# Reshaping a nanobody's interface with NusG

The starting design was a 125-residue nanobody (VHH), modelled with all three CDR loops against the transcription termination/antitermination protein NusG from the Terrabacteria group. The structures and outcomes described here come from a structural model, so they are plausible predictions that no experiment has checked.

Target sequence: MDLQEPRAWYIVQTVSKHEEQAKMNIELRVESLGMQEYIFNVLVPKKIVREKKKNGEYKEVEVILYPKYIFIDMIVTDDTWFMVRNTPLVTGFLGSSGGGAKPVPVSSEEMQTIFDLMGIKEEDKTEFEGEVGDQVEIISGNFKGSEGVIESIDLSKKIAVVLISMFGRATPAELSFSDLKVKK

Starting nanobody: QVQLQESGGGLVQPGGSLRLSCAASGFIYIPPAMGWFRQAPGKEREFVAASIRFLSSKNYADSVKGRFTISTDNAKNTVYLQMNSLNSGDTAVYYCAAAFDLGKDLENEEDVSYWGQGTQVTVSS

Backbone model:
Amino acid sequence: MDLQEPRAWYIVQTVSKHEEQAKMNIELRVESLGMQEYIFNVLVPKKIVREKKKNGEYKEVEVILYPKYIFIDMIVTDDTWFMVRNTPLVTGFLGSSGGGAKPVPVSSEEMQTIFDLMGIKEEDKTEFEGEVGDQVEIISGNFKGSEGVIESIDLSKKIAVVLISMFGRATPAELSFSDLKVKK
Amino acid sequence: QVQLQESGGGLVQPGGSLRLSCAASGFIYIPPAMGWFRQAPGKEREFVAASIRFLSSKNYADSVKGRFTISTDNAKNTVYLQMNSLNSGDTAVYYCAAAFDLGKDLENEEDVSYWGQGTQVTVSS
Repeated sequence: MDLQEPRAWYIVQTVSKHEEQAKMNIELRVESLGMQEYIFNVLVPKKIVREKKKNGEYKEVEVILYPKYIFIDMIVTDDTWFMVRNTPLVTGFLGSSGGGAKPVPVSSEEMQTIFDLMGIKEEDKTEFEGEVGDQVEIISGNFKGSEGVIESIDLSKKIAVVLISMFGRATPAELSFSDLKVKK
Repeated sequence: QVQLQESGGGLVQPGGSLRLSCAASGFIYIPPAMGWFRQAPGKEREFVAASIRFLSSKNYADSVKGRFTISTDNAKNTVYLQMNSLNSGDTAVYYCAAAFDLGKDLENEEDVSYWGQGTQVTVSS
């Protein structure tokens, strides 16, 4: 039976340090050969980490989770398998070495782990761009309508300590990111 | 910063059991292959067992098949080696090994990216 495999994620090996270029090469071939109904996503798993510097600035650093490897969401057929393997900078499918065996799909549990590692977590609905020293307006909660200056930020708890100016005194308050609007 | 830390070694009688653990810390991502090698006094370090993540593949040296079982806890980046029916030939320093090349089966020392410090297992009557 020339049965195609179910749609799944597969791991594909690339030339070292050429993961993005291999991704691009695959995507170009998908377009030129009309394989969009068989190859759906090509992923270079990365984690984006925001680091707070001494001066209060944040720096985003990308980390490739699995160097030399990319992940392809696809239906494996003889044609798609052959195309991916023969794409420049691709060296093969993981699990196919040594015998022409069918590639091994990544389990849903392992893919979920990878997705969890990749995120700057999408846990807040409010994108917070404030930094220590920024002027903010408080838009909800007990201090709604007040203004203050961010003194500190805790990204894990999604809170900021804001020095609120009240009657000539600076009063610290712990406020959720969703209670704040950065003034420009 | 990157570290493999073994535990669980010790003295055991023939026929006994031990469970070794290796915790991987300081890694930003899940090690794709983890496993164990061992070195007996006066001998070269030899492969014992490996777990290859994403392929759900486990490899064992012939001398330990049926007696040793490798397992993983991916949430803790930890690999375990359950050693049953131990005999004097199993006396060695056991080293945890990790490889970051998904295509390597970790059966050769050349494939190892990081080593642990080793834990002594001694089987004596």

Residues are numbered sequentially along each chain, without an antibody numbering scheme.

In CDR1, Y29 lay against the target's L65 and Y66, and I30 against its helix residues T113 and L117. In CDR2, F54 nestled among the target's I11, Y66, V106, E110 and I114, while L55 covered its L94 and V104. In CDR3, D101 formed a salt bridge with the target's K68 and a hydrogen bond to its Y69. L102 met the target's I11, Y69 and L94, and G103 made a backbone hydrogen bond to that same tyrosine.

Each step tested nanobody substitutions on the best design so far, called the parent.

## The three binding loops

Step 1 grafted L to F at position 102 and G to W at position 103 onto the starting design, and greatly loosened its predicted grip. L102 had filled a hydrophobic patch while G103 bonded to the target's Y69, but the variant could not be placed reliably. Two aromatic rings may have been too bulky for this close approach.

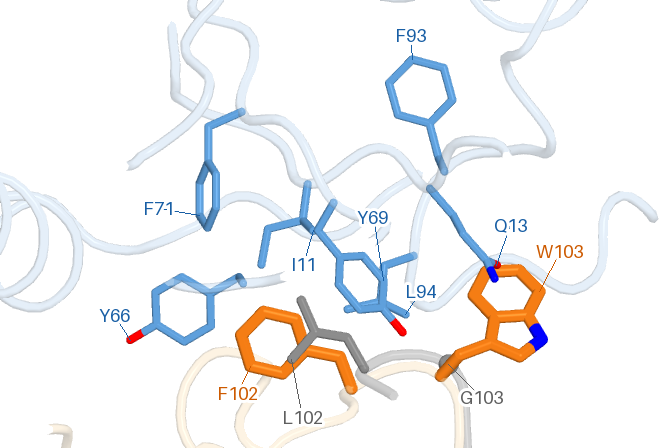
L to F at 102 and G to W at 103 near the target's I11, Y69 and L94, with old side chains gray, new ones orange and target residues blue. Only one of the repeated predictions is pictured each time, with dashes for its possible hydrogen bonds; the description keeps to bonds found in a majority of the models.

Step 2, I to Q at position 28 and R to N at position 53, can be thought of as a downgrade to predicted binding. I28 had only grazed the target's K47 and L65, and R53 its E110. The variant had no dependable placement, which the loss of such light contacts hardly explains.

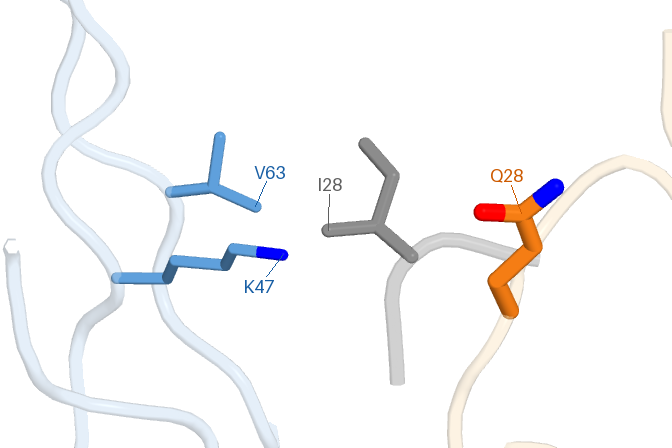
I to Q at 28 beside the target's K47 and V63.

In step 3, Y to S at position 29 and I to P at position 30 made the predicted interaction stronger than the parent's. S29 kept the tyrosine's contacts with the target's L65 and Y66 and added a hydrogen bond to the L65 backbone. P30 gave up the target's T113, kept its L117 and gained a backbone hydrogen bond to its Y66, which the nanobody's F100 now also touched. Compact residues probably let CDR1 lie close enough to bond with this target loop. Both substitutions were carried forward.

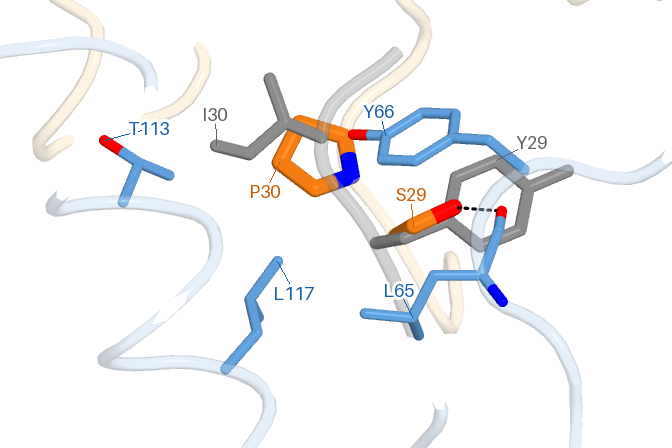
Y to S at 29 and I to P at 30 with the target's L65, Y66, T113 and L117.

Following step 4, with I to V at position 28, S to G at 29, F to L at 54 and L to V at 55, the target was predicted to be bound far worse. V28 gained a backbone hydrogen bond to the target's K47, but G29 lost the bond to its L65. L54 no longer reached the target's I114, nor V55 its L94, and P30 and F100 lost their links to its Y66. Shrinking so many side chains likely left the interface underfilled, and the parent stayed.

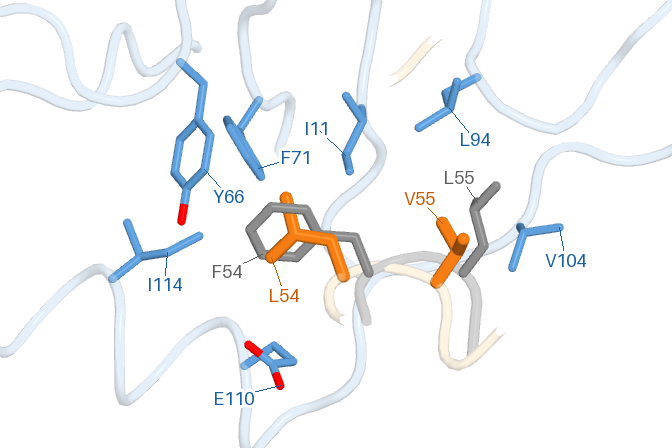
F to L at 54 and L to V at 55 among the target's I11, L94, V104 and I114.

## The rim of the interface

Step 5 grafted on S to K at position 57, F to L at 100, L to I at 106 and S to D at 113, and improved the predicted grip. Positions 57, 106 and 113 made no lasting target contact before or after, and L100 only brushed the target's Y66, where F100 had rested. Elsewhere, I28 gained a backbone hydrogen bond to the target's K47, while L102 reached its Y66 but lost a backbone bond to its Y69. The benefit may have come indirectly, through loop shape, and no single substitution can be credited. All four entered the parent.

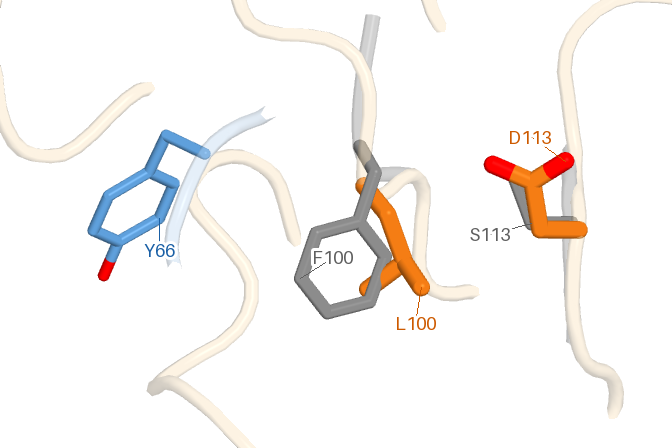
F to L at 100 and S to D at 113, shown with the target's Y66.

Step 6, P to G at position 32 and I to V at position 52, amounted to an upgrade in predicted binding. G32 gave up proline's contact with the target's Y66, and position 52 stayed out of contact. D101, however, now also rested against the target's Y69. Smaller supporting residues may have let the loops settle, though the contacts reveal little. This variant became the parent.

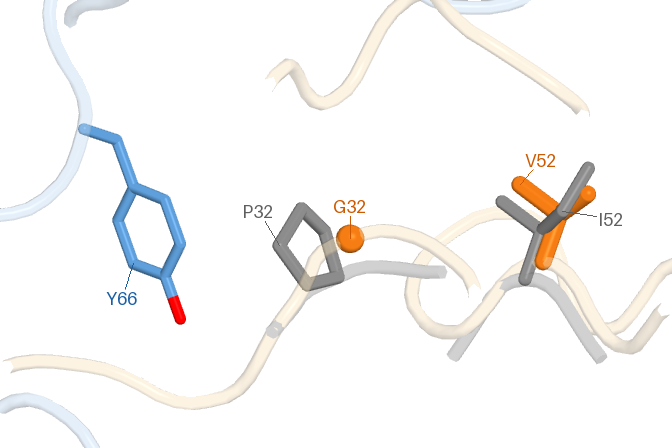
P to G at 32 and I to V at 52, shown with the target's Y66.

In step 7, S back to Y at position 29 and P to M at position 30 made the modelled interaction weaker than the parent's. Y29 spread over the target's V63, I64, L65 and P67, and M30 lay against its Y66 and L117. Yet the hydrogen bonds from positions 28, 29 and 30 to the target's K47, L65 and Y66 all disappeared. Broader side-chain contact and a new bond from R53 to the target's Y66 apparently could not replace them, so the pair was dropped.

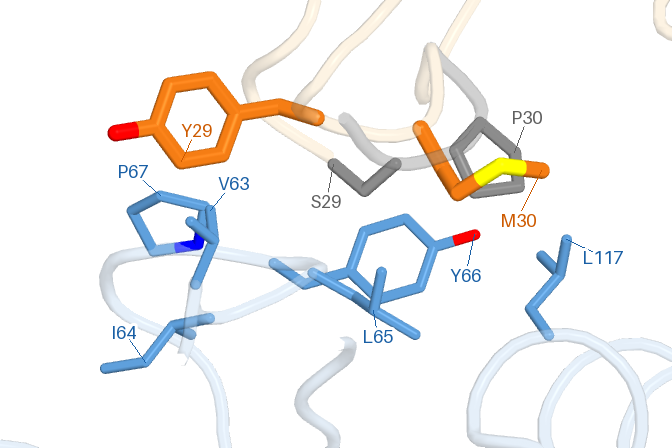
S to Y at 29 and P to M at 30 along the target's V63 to P67 and L117.

After step 8, S to G at position 56 and N to L at position 108, the target was expected to be bound about as well as by the parent. Neither position engaged the target consistently in either form, which fits the neutral result. The parent was retained.

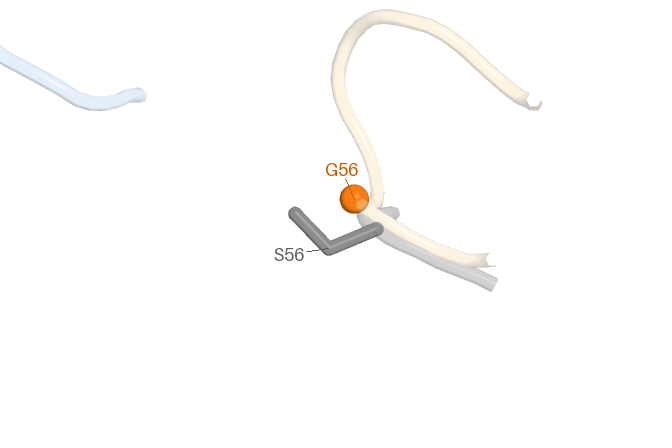
S to G at 56, with no target residue close enough to be drawn.

## CDR2 and CDR3 around the target's I11 and Y69

Step 9 grafted D to E at position 101 and L to D at position 102 onto the parent, and sharply loosened its modelled grip. No trustworthy arrangement of the complex emerged. L102 had sat among the target's I11, Y66, Y69 and L94, where burying a carboxylate would probably be costly. Lengthening the acid that paired with the target's K68 may also have contributed.

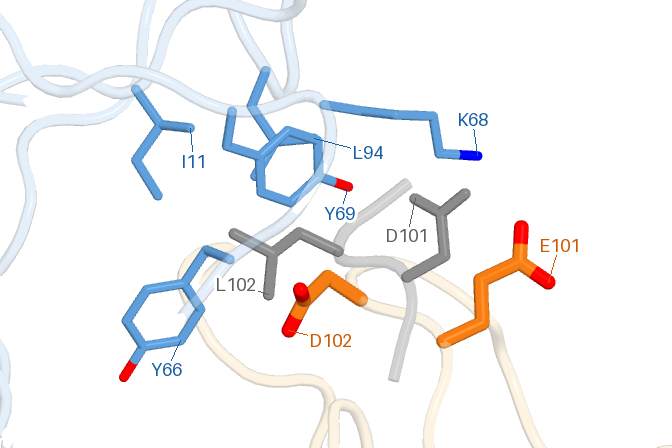
D to E at 101 and L to D at 102 near the target's I11, K68, Y69 and L94.

Step 10, L to F at position 55 and L to Y at position 102, was a major downgrade to predicted binding. F55 kept leucine's partners, the target's L94, G95 and V104. Y102 still touched the target's Y66 and Y69 but lost its I11 and L94, suggesting that the larger, more polar ring fitted the aliphatic part of the patch poorly. P30 also lost its bond to the target's Y66, and D101 its packing against Y69. Neither substitution was kept.

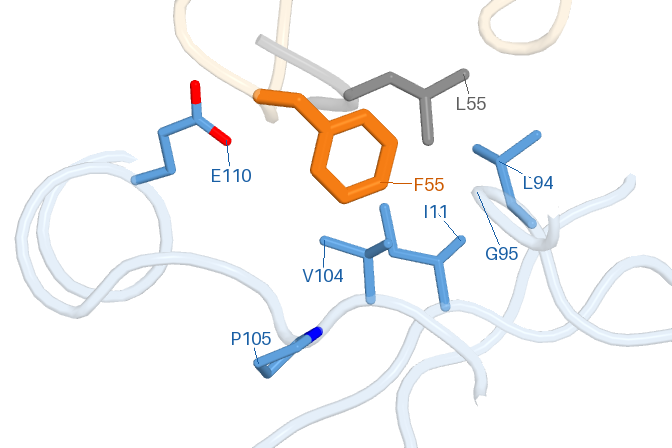
L to F at 55 beside the target's L94, G95 and V104.

In step 11, S to N at position 29, P to I at 30, F to M at 54 and L to F at 102 made the predicted interaction much weaker than the parent's. N29 and I30 preserved the hydrogen bonds to the target's L65 and Y66, and F102 even added its F71. However, M54 lost the target's Y66 and V106, L55 lost its G95, and the nanobody shifted position. The extra bulk at 102 or the missing ring at 54 may have displaced it. The parent stood.

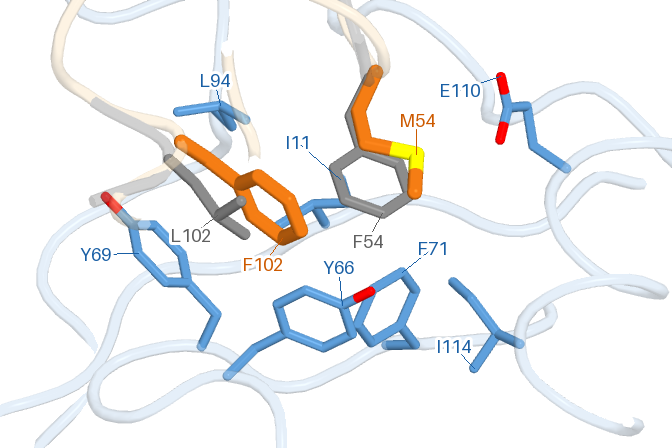
F to M at 54 and L to F at 102 among the target's I11, Y66, Y69, F71 and I114.

Following step 12, with F to M at position 54, L to Q at 55, L to I at 102 and G to N at 103, the target was predicted to be bound worse. I102 kept all of leucine's partners, but M54 lost the target's V106 and I114, and polar Q55 left the surface. N103 touched the target's Y69 and L94 without glycine's backbone bond, and P30's bond to its Y66 vanished. Thinner hydrophobic coverage and lost hydrogen bonds plausibly shared the blame, and the variant was set aside.

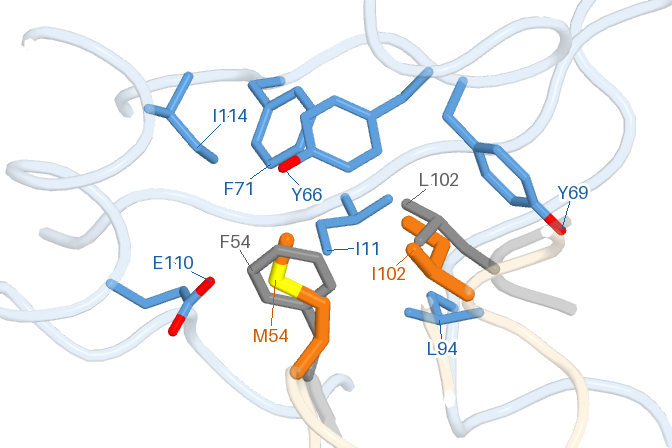
F to M at 54 and L to I at 102 near the target's I11, Y66, Y69 and L94.

Step 13 grafted on F to I at position 54 and D to N at position 101, and severely loosened the predicted grip. The variant's placement was too uncertain to read contacts from. Neutral asparagine cannot form a salt bridge with the target's K68, and isoleucine probably could not span from its I11 to its I114 as the ring had. The parent was unchanged.

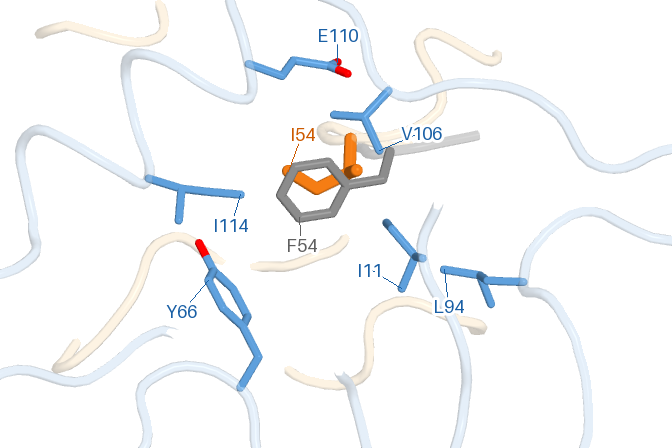
F to I at 54 among the target's I11, Y66, V106 and I114.

## The target's loops and helix face

Step 14, S to L at position 29 and L to G at position 55, was a steep downgrade to computed binding. L29 touched the target's L65 and L117 but had no hydroxyl for hydrogen bonding. G55 merely skimmed the target's V104 and E110, leaving its L94 and G95 behind. The nanobody moved, and I28 and P30 lost their backbone bonds, as though both CDR1 and CDR2 had come unseated. Both substitutions were discarded.

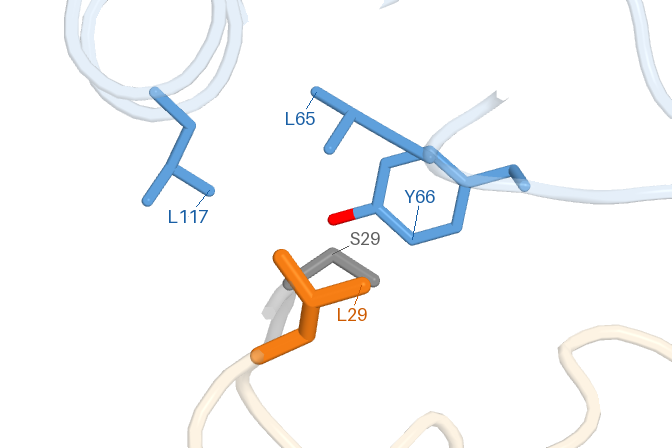
S to L at 29 with the target's L65, Y66 and L117.

In step 15, I to L at position 28, R to E at 53, L to V at 102 and G to S at 103 made the modelled interaction far weaker than the parent's. No convincing placement was found. In the parent, R53 formed a salt bridge with the target's E110, so glutamate there would be expected to repel it. Shorter V102 may also have underfilled its patch, and the changes at 28 and 103 may have disturbed backbone bonds. None was adopted.

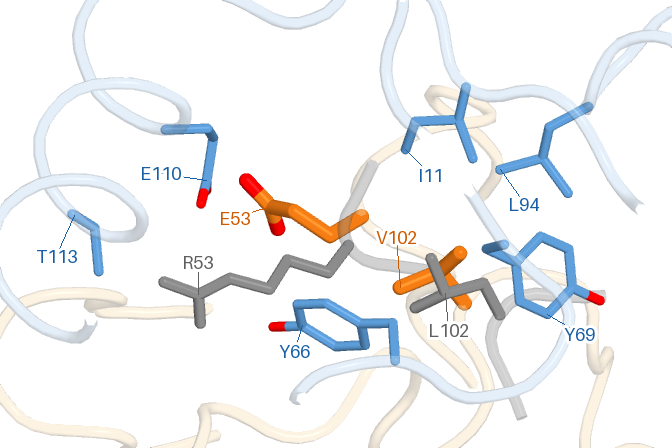
R to E at 53 and L to V at 102 with the target's I11, Y69, L94 and E110.

After step 16, L to P at position 55 and D to E at position 101, the target was predicted to be bound far worse. E101 kept aspartate's interactions with the target's K68 and Y69, but P55 retained only its V104. F54 lost the target's Y66, R53 stopped resting against its E110, and L102 lost its L94 while regaining a backbone bond to its Y69. Proline may have distorted CDR2, though the longer acid could also have nudged CDR3. The parent remained.

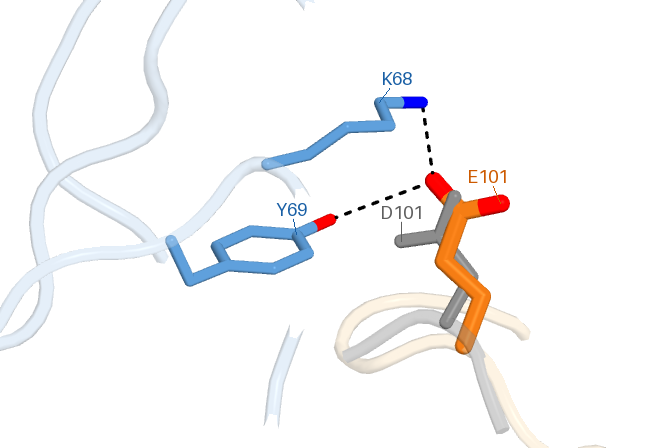
D to E at 101 beside the target's K68 and Y69.

## What NusG asks of a binder

The best design was the one from step 6, which also carried the substitutions of steps 3 and 5. It was predicted to bind far better than the start, with moderate confidence in the modelled interface.

Final nanobody: QVQLQESGGGLVQPGGSLRLSCAASGFISPPGAMGWFRQAPGKEREFVAASVRFLSKKNYADSVKGRFTISTDNAKNTVYLQMNSLNSGDTAVYYCAAALDLGKDIENEEDVDYWGQGTQVTVSS

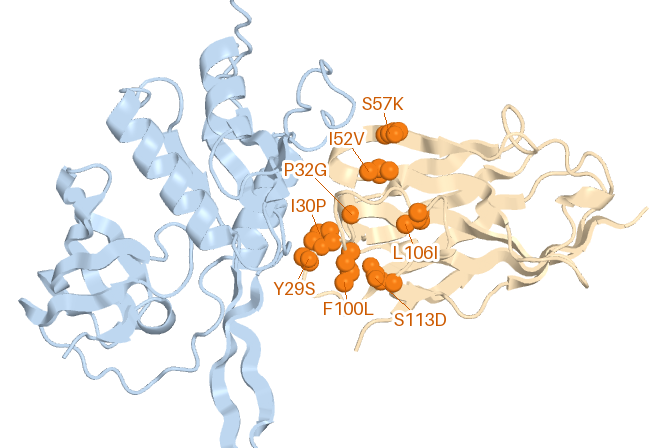
The whole final complex, with the target pale blue, the nanobody pale orange and side chains that differ from the start as orange spheres.

Because substitutions always came in groups, preferences at individual positions are inferences. The predictions favored a hydrophobic center: aromatic F54 between the target's I11, Y66 and helix face, L55 over its L94 and V104, and medium-sized aliphatic L102 against its I11 and Y69.

Around that center, they favored complementary charges, with D101 opposite the target's K68 and R53 opposite its E110, which framework N74 also hydrogen-bonded. They favored glycine at 103 for a backbone bond to the target's Y69, and a close-lying CDR1 in which I28, small polar S29 and compact P30 bonded to its K47, L65 and Y66. Substitutions at the rim were worth exploring even where they made no direct contact.

The predictions argued against combinations that shrank 54 or 55, put a ring or a charge at 102, removed or reversed the paired charges, or traded CDR1's hydrogen bonds for bulk.